User: How can an antibody grip a mostly helical surface where acidic and basic side chains sit among small hydrophobic patches? The target is a TfoX/Sxy family protein from Alphaproteobacteria.

Target sequence: MGTSDSVKILAERVRAIIDKPTVVKRMFGGLTFMLNGNMLCCISTKGLMARVGAAAEADALTRPFATRCLGAGRPMAGFILVDHRGVASDTDLRIWVELALDYVGNLPPKKPKTRKTSPHKPEMTTRTSRKVS

Starting antibody Fv: VH: DVQLQESGPSLVKPSQTLSLTCSVTGDSITDRASSWIRKFPGNRLEYMGFVKNEGNIIYNPSLKSRISITRDTSKNQYYLDLNSVTTEDTATYYCANGALEYWGQGTLVTVSA VL: DIVLTQSPATLSVTPGNSVSLSCRASQSVYKNLHWYQQKSHESPRLLIKYASTLESGIPSRFSGSGSGTDFTLSINSVETEDFGMYFCQQSFGPPTTFGGGTKLEIK

This is the structural model for those sequences.
């Protein structure tokens, strides 16, 4: 992986805050933390994309260096991009990660079907990336 | 240090537009949300709204079409226009950054015939 | 609108004693609840953000707790400069709203 040093450092800082099991995947142009199958946040060269949910967007946009995420030129409801300057302190980073945990932690899990023991098709919530270097 | 200072008239007649300026020093308003809050007699605070850039504007629905918050980033200033005022708009007006971390001193505006 | 109810309306305390101020939201605001102090002839001052995070430069005798609908601001060993008004503010649901305040006064 051609992950930059800044992305790896921020991802390690985020991992240190999260006390719940997460899976890290390469998605959304960066390293994405998944909580119970739902996107929590993504670290890229642009900084931190946090999934705070649509209700919390107005508050999030009052914060320094926070902007709406755009997908294909359209706003992505409930997603906030925070420039690296907005998460430079551990206090500010914790606020963003906890906003995302509050929203995403209350979402229904994305679970495999209840017939997982059948040869239907095994699903894995992989734990192969405990480190995302 | 970041400092915010309100300026404008202290007396406005009913039906006129209340116009206030917030001057900011010690930080750029370009990447920050810019807010107005007012405090009525009797200590009730009302958040009026914020502007950050085009497309990131939130107004309190109670003020609906009467309020406009604008800014001039080259002067590091932002502005409140409140149309069609009544005596019920008498309050101390504060400017603050969007996260309400830094507040101006406040300016009392009286609406009176 | 999300209503924030602060209690008590007035709290009389002798300096050196500890107090707790209550803020109750009409619906869950999760942790999007902030506390401000306003002394006579001053503008509001942010004390606690996001229920429990102490703002830089605020004395550690101030602390906040709670989530959802029930929040508490605690002042351990009140000092004479602490007297004034205290407001809670929610930022979860638009419009942003404030509580009616608690006046902290000398006993």
């Amino acid at each position: 992986m051609g992950t930059s040093d800044s992305v790896k450092i921020l991802a390690e800082r985020v991992r240190a805050i999260i006390d719940k099991p997460t899976v890290v995947k390469r998605m959304f142009g960066g390293l994405t933390f998944m909580l119970n199958g739902n996107m929590l946040c993504c670290i890229s060269t642009k900084g931190l994309m946090a999934r705070v949910g649509a209700a919390a967007e107005a508050d999030a946009l009052t914060r320094p260096f926070a902007t709406r995420c755009l997908g294909a030129g359209r706003p992505m409801a409930g997603f906030i991009l925070v420039d690296h300057r907005g998460v430079a302190s551990d206090t500010d980073l914790r606020i963003w990660v906890e906003l995302a945990l509050d929203y995403v932690g209350n979402l229904p899990p994305k679970k495999p079907k209840t017939r997982k023991t059948s040869p239907h098709k095994p699903e894995m919530t992989t734990r192969t990336s405990r480190k995302v270097s | 240090d970041v400092q915010l200072q309100e300026s404008g008239p202290s007396l406005v007649k009913p039906s006129q537009t209340l116009s206030l300026t917030c001057s900011v020093t010690g930080d750029s308003i370009t990447d920050r949300a810019s807010s107005w809050i007012r405090k009525f007699p009797g200590n009730r605070l009302e958040y009026m709204g914020f502007v950050k850039n085009e497309g990131n504007i939130i107004y309190n629905p109670s003020l609906k079409s009467r309020i406009s918050i604008t800014r001039d980033t080259s002067k590091n200033q932002y502005y409140l226009d409140l149309n069609s005022v009544t005596t019920e708009d008498t309050a101390t007006y504060y400017c603050a950054n969007g996260a309400l971390e830094y507040w101006g001193q406040g300016t009392l505006v009286t609406v009176s015939a | 609108d999300i209503v924030l109810t602060q209690s008590p309306a007035t709290l009389s305390v002798t300096p050196g004693n500890s107090v707790s101020l209550s803020c109750r939201a009409s619906q869950s605001v999760y942790k999007n609840l902030h506390w401000y102090q306003q002394k006579s002839h001053e503008s509001p001052r942010l004390l606690i953000k996001y229920a429990s995070t102490l703002e830089s430069g605020i004395p550690s005798r101030f602390s906040g707790s709670g989530s959802g609908t029930d929040f508490t601001l605690s002042i351990n060993s009140v000092e004479t400069e602490d007297f004034g008004m205290y407001f809670c503010q929610q930022s979860f649901g638009p419009p942003t709203t404030f509580g009616g305040g608690t006046k902290l006064e000398i006993k």

Advisor: It has to cover the nonpolar patches while giving partners to the charges it shields from water. Every structure and binding effect here comes from computation, not experiment. Numbering is sequential along each chain.

User: The first step pairs heavy-chain N56E with light-chain N32Y. N56 hydrogen-bonds to target R68, while N32 grazes target D59 and L99. Is the pair tolerated without loss of affinity?

Advisor: Yes, and predicted affinity even improves, making this the current lead. E56 forms a salt bridge with target R68, and Y32 covers target A56, D59 and L99, although heavy-chain K52 loses its hydrogen bonds to the target backbone. Either replacement could supply the gain.

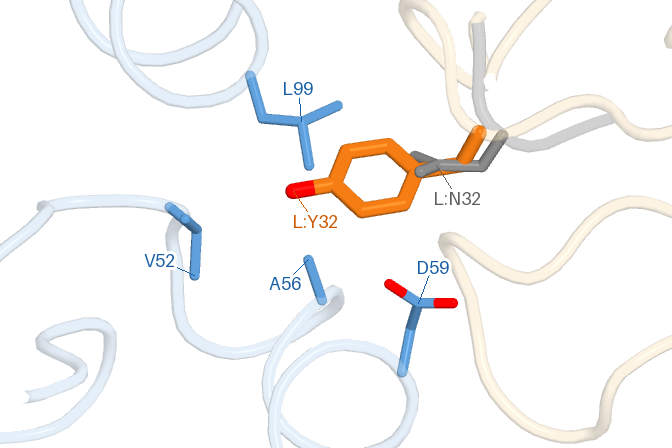
Light-chain N32Y, with the old side chain gray, the new one orange, and target V52, A56, D59 and L99 blue. Dashes in these pictures mark polar contacts in a single prediction; a bond that most other predictions lack is treated as absent in the text.

User: Light-chain Y50 hydrogen-bonds to target D59 and lies against D59, R63, I95 and L99. Should I prioritize Y50E?

Advisor: No, predicted binding falls sharply, and no reliable binding arrangement emerges. Glutamate probably sacrifices the ring's packing while bringing negative charge near target D59.

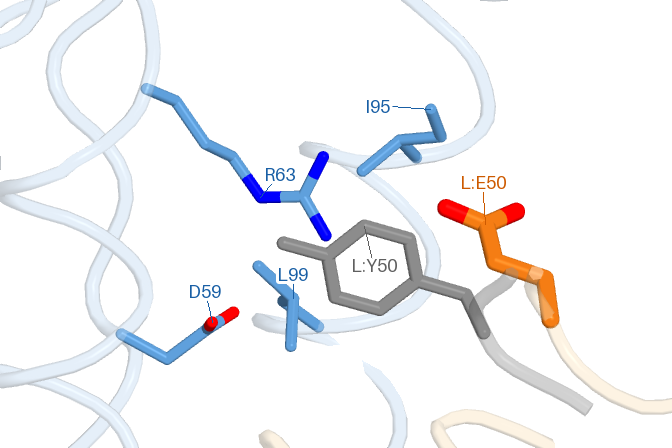
Light-chain Y50E beside target D59, R63, I95 and L99.

User: Explain whether light-chain Y50L, replacing that same tyrosine, gains or loses affinity against the current lead.

Advisor: It loses a great deal of predicted affinity. Leucine still meets target R63 and I95, but not D59 or L99. Heavy-chain E101 loses its salt bridge to target R63, though light-chain K31 gains one to target D102. Hydrophobicity alone seems insufficient without tyrosine's reach and hydroxyl.

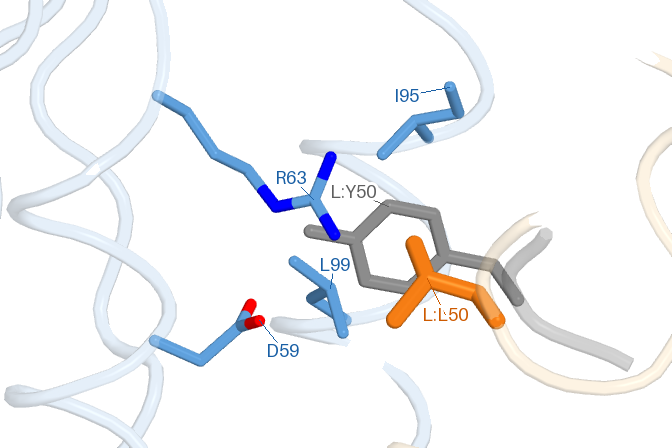
Light-chain Y50L beside target D59, R63, I95 and L99.

User: Light-chain Y32 covers target A56, D59 and L99, and light-chain P94 skims target A55. Is the Y32N plus P94D variant going to bind worse?

Advisor: Yes, it is predicted to bind worse. N32 only brushes target D59 and L99, and D94 hardly reaches target V132. The antibody shifts, forming salt bridges from heavy-chain D31 to target R85 and light-chain K49 to target D92. Lost ring packing plausibly contributes, but the replacements are not separated.

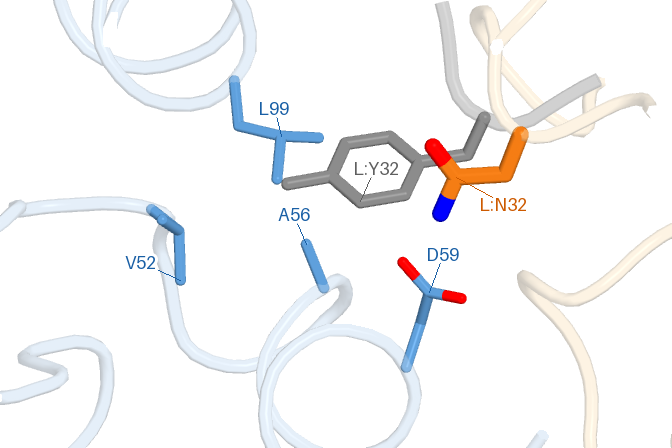
Light-chain Y32N with target V52, A56, D59 and L99.

User: Heavy-chain F50 rests on target T62. Would F50L, together with light-chain Y32R at the tyrosine just discussed, help or hurt?

Advisor: Hurt, and badly, in the prediction. Heavy-chain L50 scarcely reaches target T62, while light-chain R32 keeps target A56 and L99 but misses D59 despite its opposite charge. Light-chain Y50 and F92 also lose some packing, so one or both rings may support the wider interface.

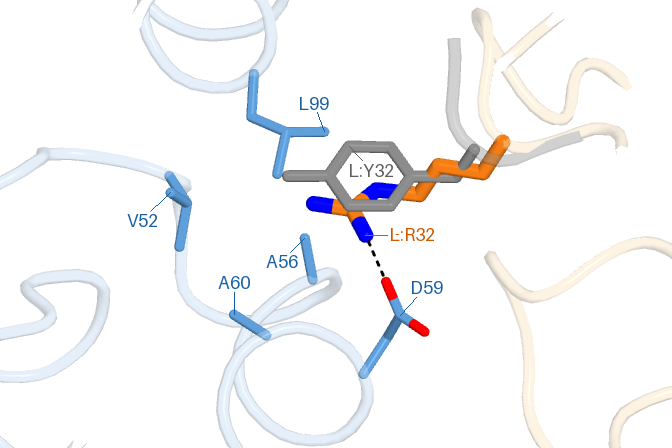
Light-chain Y32R with target V52, A56, D59, A60 and L99.

User: In the current lead, light-chain K31 forms a salt bridge with target E98 and leans on D102. Is K31N tolerated without loss of affinity?

Advisor: No, computed affinity is lost. Asparagine hydrogen-bonds to target D102, but a neutral amide apparently cannot replace a positive charge beside these two acids.

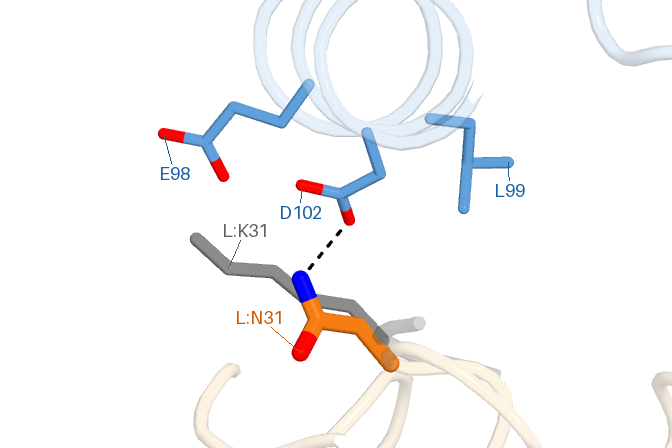
Light-chain K31N near target E98, L99 and D102.

User: Should I prioritize light-chain K31Y, replacing the same salt-bridging lysine?

Advisor: No, expected binding falls steeply. The antibody cannot be placed with confidence, so there are no new contacts to interpret. Lost charge and added bulk may both matter.

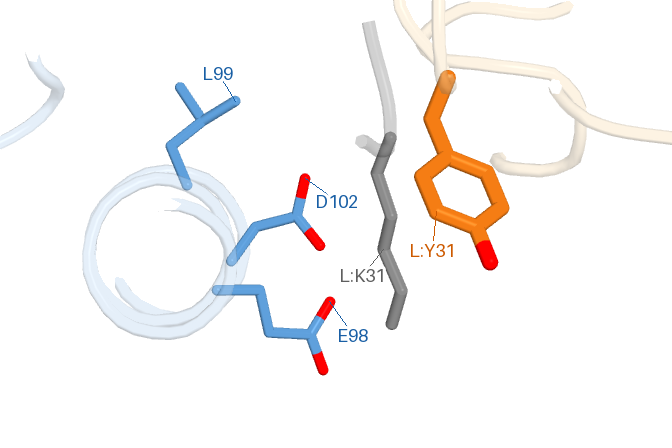
Light-chain K31Y near target E98, L99 and D102.

User: Heavy-chain F50 sits on target T62, and light-chain H34 lightly touches target D59. Explain whether F50K with H34Y gains or loses affinity.

Advisor: It loses predicted affinity by a wide margin, with no dependable structure for the complex. Burying a lysine or crowding target D59 could be responsible, but both are conjecture.

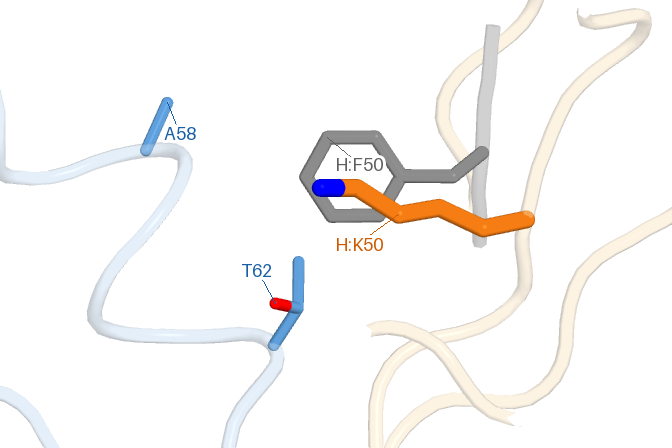
Heavy-chain F50K with target A58 and T62.

User: Light-chain S91 touches and hydrogen-bonds to target D59. Is S91Y going to bind worse when combined with heavy-chain F50V, at the ring over target T62?

Advisor: Yes, modelled binding is worse. Y91 lies against target D59 and T62 without the hydrogen bond, and V50 makes no lasting contact. Heavy-chain D31 and N53 gain bonds to the target backbone, which apparently do not offset the losses.

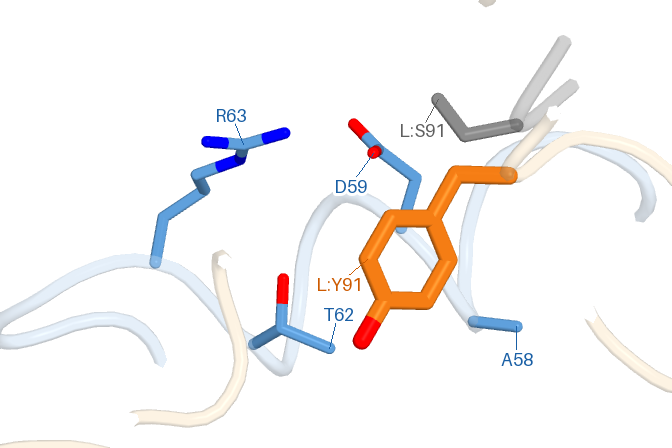
Light-chain S91Y with target A58, D59, T62 and R63.

User: Heavy-chain A99 just grazes target T62. Would A99L help or hurt?

Advisor: Neither, really: predicted binding is about the same, so alanine stays. Leucine settles against target R63, which loses both its salt bridge with heavy-chain E101 and its unfavorable closeness to light-chain K49. These effects may cancel.

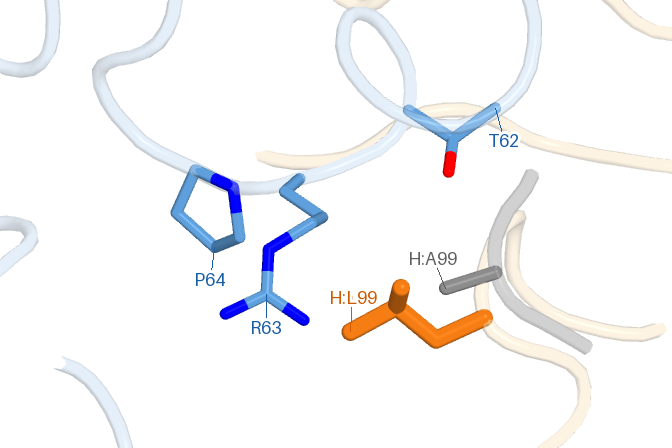
Heavy-chain A99L beside target T62, R63 and P64.

User: Heavy-chain I58 has no consistent target contact in the current lead. Is I58L tolerated without loss of affinity?

Advisor: Yes, computed affinity even improves, and the replacement joins the current lead. Leucine only brushes target A58, but heavy-chain K52 regains hydrogen bonds to the backbone of target L61 and A66 and no longer sits near the like charge of target R68. The benefit may therefore be indirect, through how this loop sits.

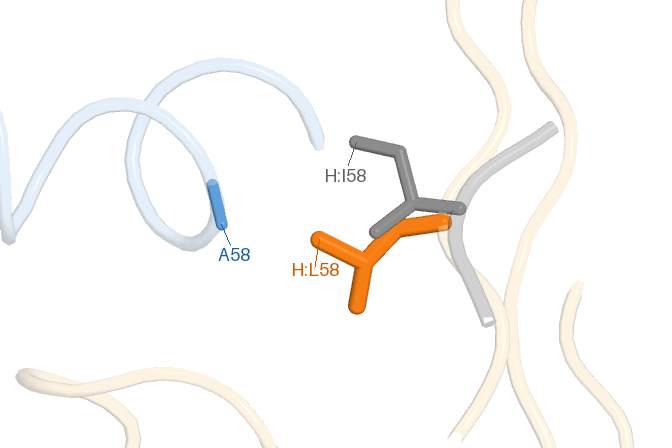
Heavy-chain I58L beside target A58.

User: Heavy-chain G98 makes marginal contact with target T62. Should I prioritize G98Y?

Advisor: No, predicted binding falls. Tyrosine meets target P64, heavy-chain K52 adds packing against target L61, and heavy-chain A99 gains a backbone hydrogen bond with target T62. These added contacts do not explain the loss; perhaps the loop needs glycine's flexibility.

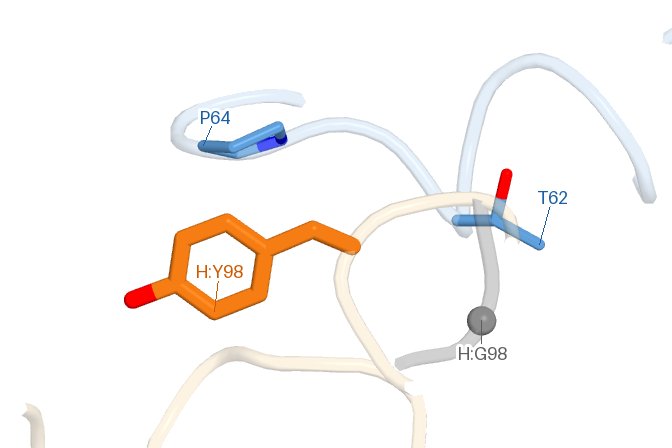
Heavy-chain G98Y near target T62 and P64, with the old binder laid onto the new pose.

User: Light-chain Y30 rests against target D102. Explain whether Y30R gains or loses affinity.

Advisor: It gains predicted affinity and is carried into the current lead. Arginine keeps the contact with target D102, adds a salt bridge to it and reaches target Y103. A long, positive side chain probably suits this acid and its aromatic neighbor.

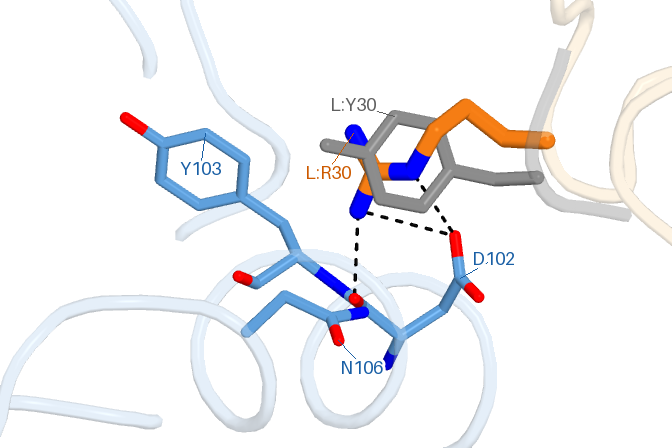
Light-chain Y30R with target D102, Y103 and N106.

User: Heavy-chain R32 lies across target P64 and F65, and light-chain F92 covers target A55 and A56. Is the R32Y plus F92Y variant going to bind worse?

Advisor: No, about equally by prediction, and neither replacement is kept. Light-chain Y92 covers the same alanines, heavy-chain Y32 keeps only target P64, and light-chain R30 slips off target Y103. The packing that remains seems sufficient.

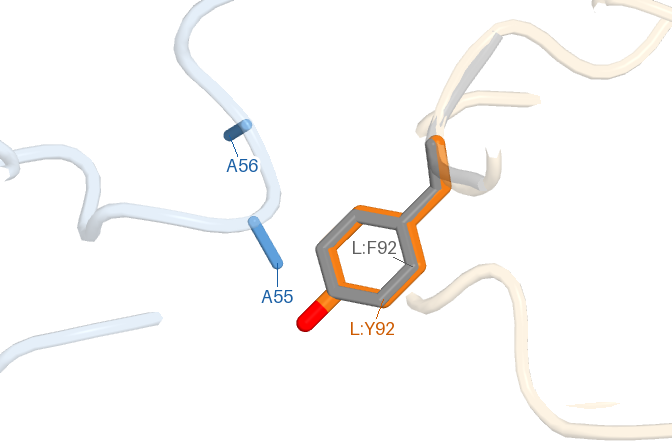
Light-chain F92Y beside target A55 and A56.

User: Light-chain Y32 still covers target A56, D59 and L99. Would Y32P help or hurt?

Advisor: It hurts modelled binding. Proline retains only target D59, and heavy-chain K52 loses its bonds to the target backbone. This single replacement suggests that the ring's broad coverage matters, although proline may also distort the loop.

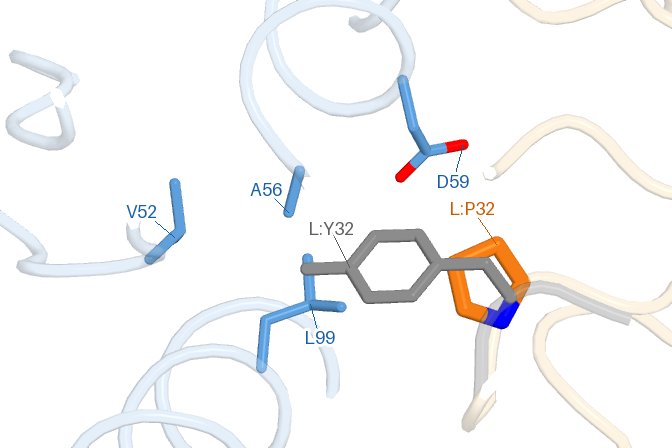
Light-chain Y32P with target V52, A56, D59 and L99.

User: Heavy-chain R32 contacts target P64 and F65, while light-chain G93 has no stable partner. Is R32Y with G93S tolerated without loss of affinity?

Advisor: Yes, with predicted affinity essentially unchanged, so the current lead stands. Heavy-chain Y32 again holds only target P64, and S93 finds no partner. Heavy-chain D31 gains a backbone hydrogen bond with target F65, and heavy-chain E56 presses against target R68, possibly compensating for the lost packing.

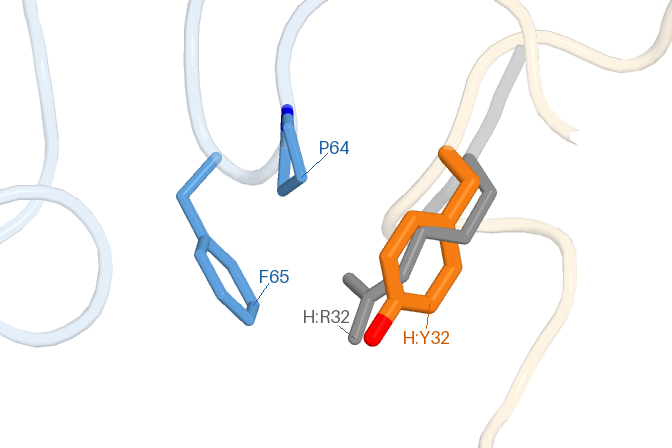
Heavy-chain R32Y beside target P64 and F65.

User: Which design is best overall, and what does this target want from a binder?

Advisor: The best carries heavy-chain N56E and I58L with light-chain Y30R and N32Y. It is predicted to bind far better than the start, and its interface is modelled with confidence.

Final sequence: VH: DVQLQESGPSLVKPSQTLSLTCSVTGDSITDRASSWIRKFPGNRLEYMGFVKNEGEILYNPSLKSRISITRDTSKNQYYLDLNSVTTEDTATYYCANGALEYWGQGTLVTVSA VL: DIVLTQSPATLSVTPGNSVSLSCRASQSVRKYLHWYQQKSHESPRLLIKYASTLESGIPSRFSGSGSGTDFTLSINSVETEDFGMYFCQQSFGPPTTFGGGTKLEIK

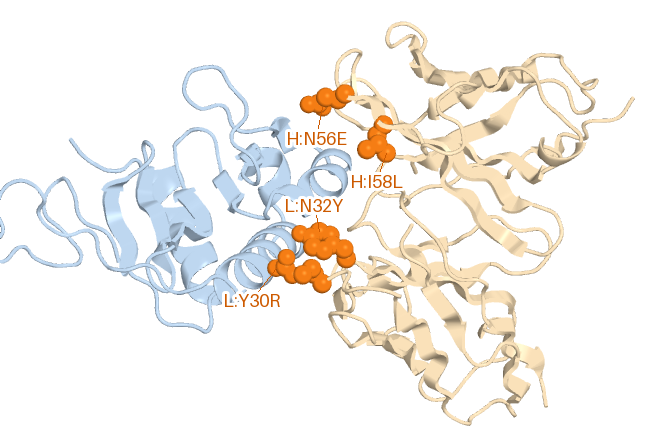
The whole final complex, with the target pale blue, the binder pale orange and side chains that differ from the start as orange spheres.

The predictions favor tyrosines at light-chain positions 32 and 50, spread over target D59 and the nonpolar surface around L99, with the hydroxyls of light-chain Y50 and S91 bonding to D59. Near target E98 and D102, they favor positive side chains: arginine at light-chain 30 and lysine at 31, although the lysine is not among the final model's main contacts. Either phenylalanine or tyrosine at light-chain 92 appears able to cover target A55 and A56.

On the heavy chain, they favor keeping F50 over target T62 and K52 bonded to the backbone of target L61, R63 and A66, apparently helped by leucine at 58. The evidence for heavy-chain F50 and E56 and for light-chain S91 comes from paired replacements, so their individual worth is less certain.

They argue against trading the central rings for aliphatic or charged side chains, removing the charge at light-chain 31, or putting a bulky ring at heavy-chain 98, where extra contacts come with weaker predicted binding.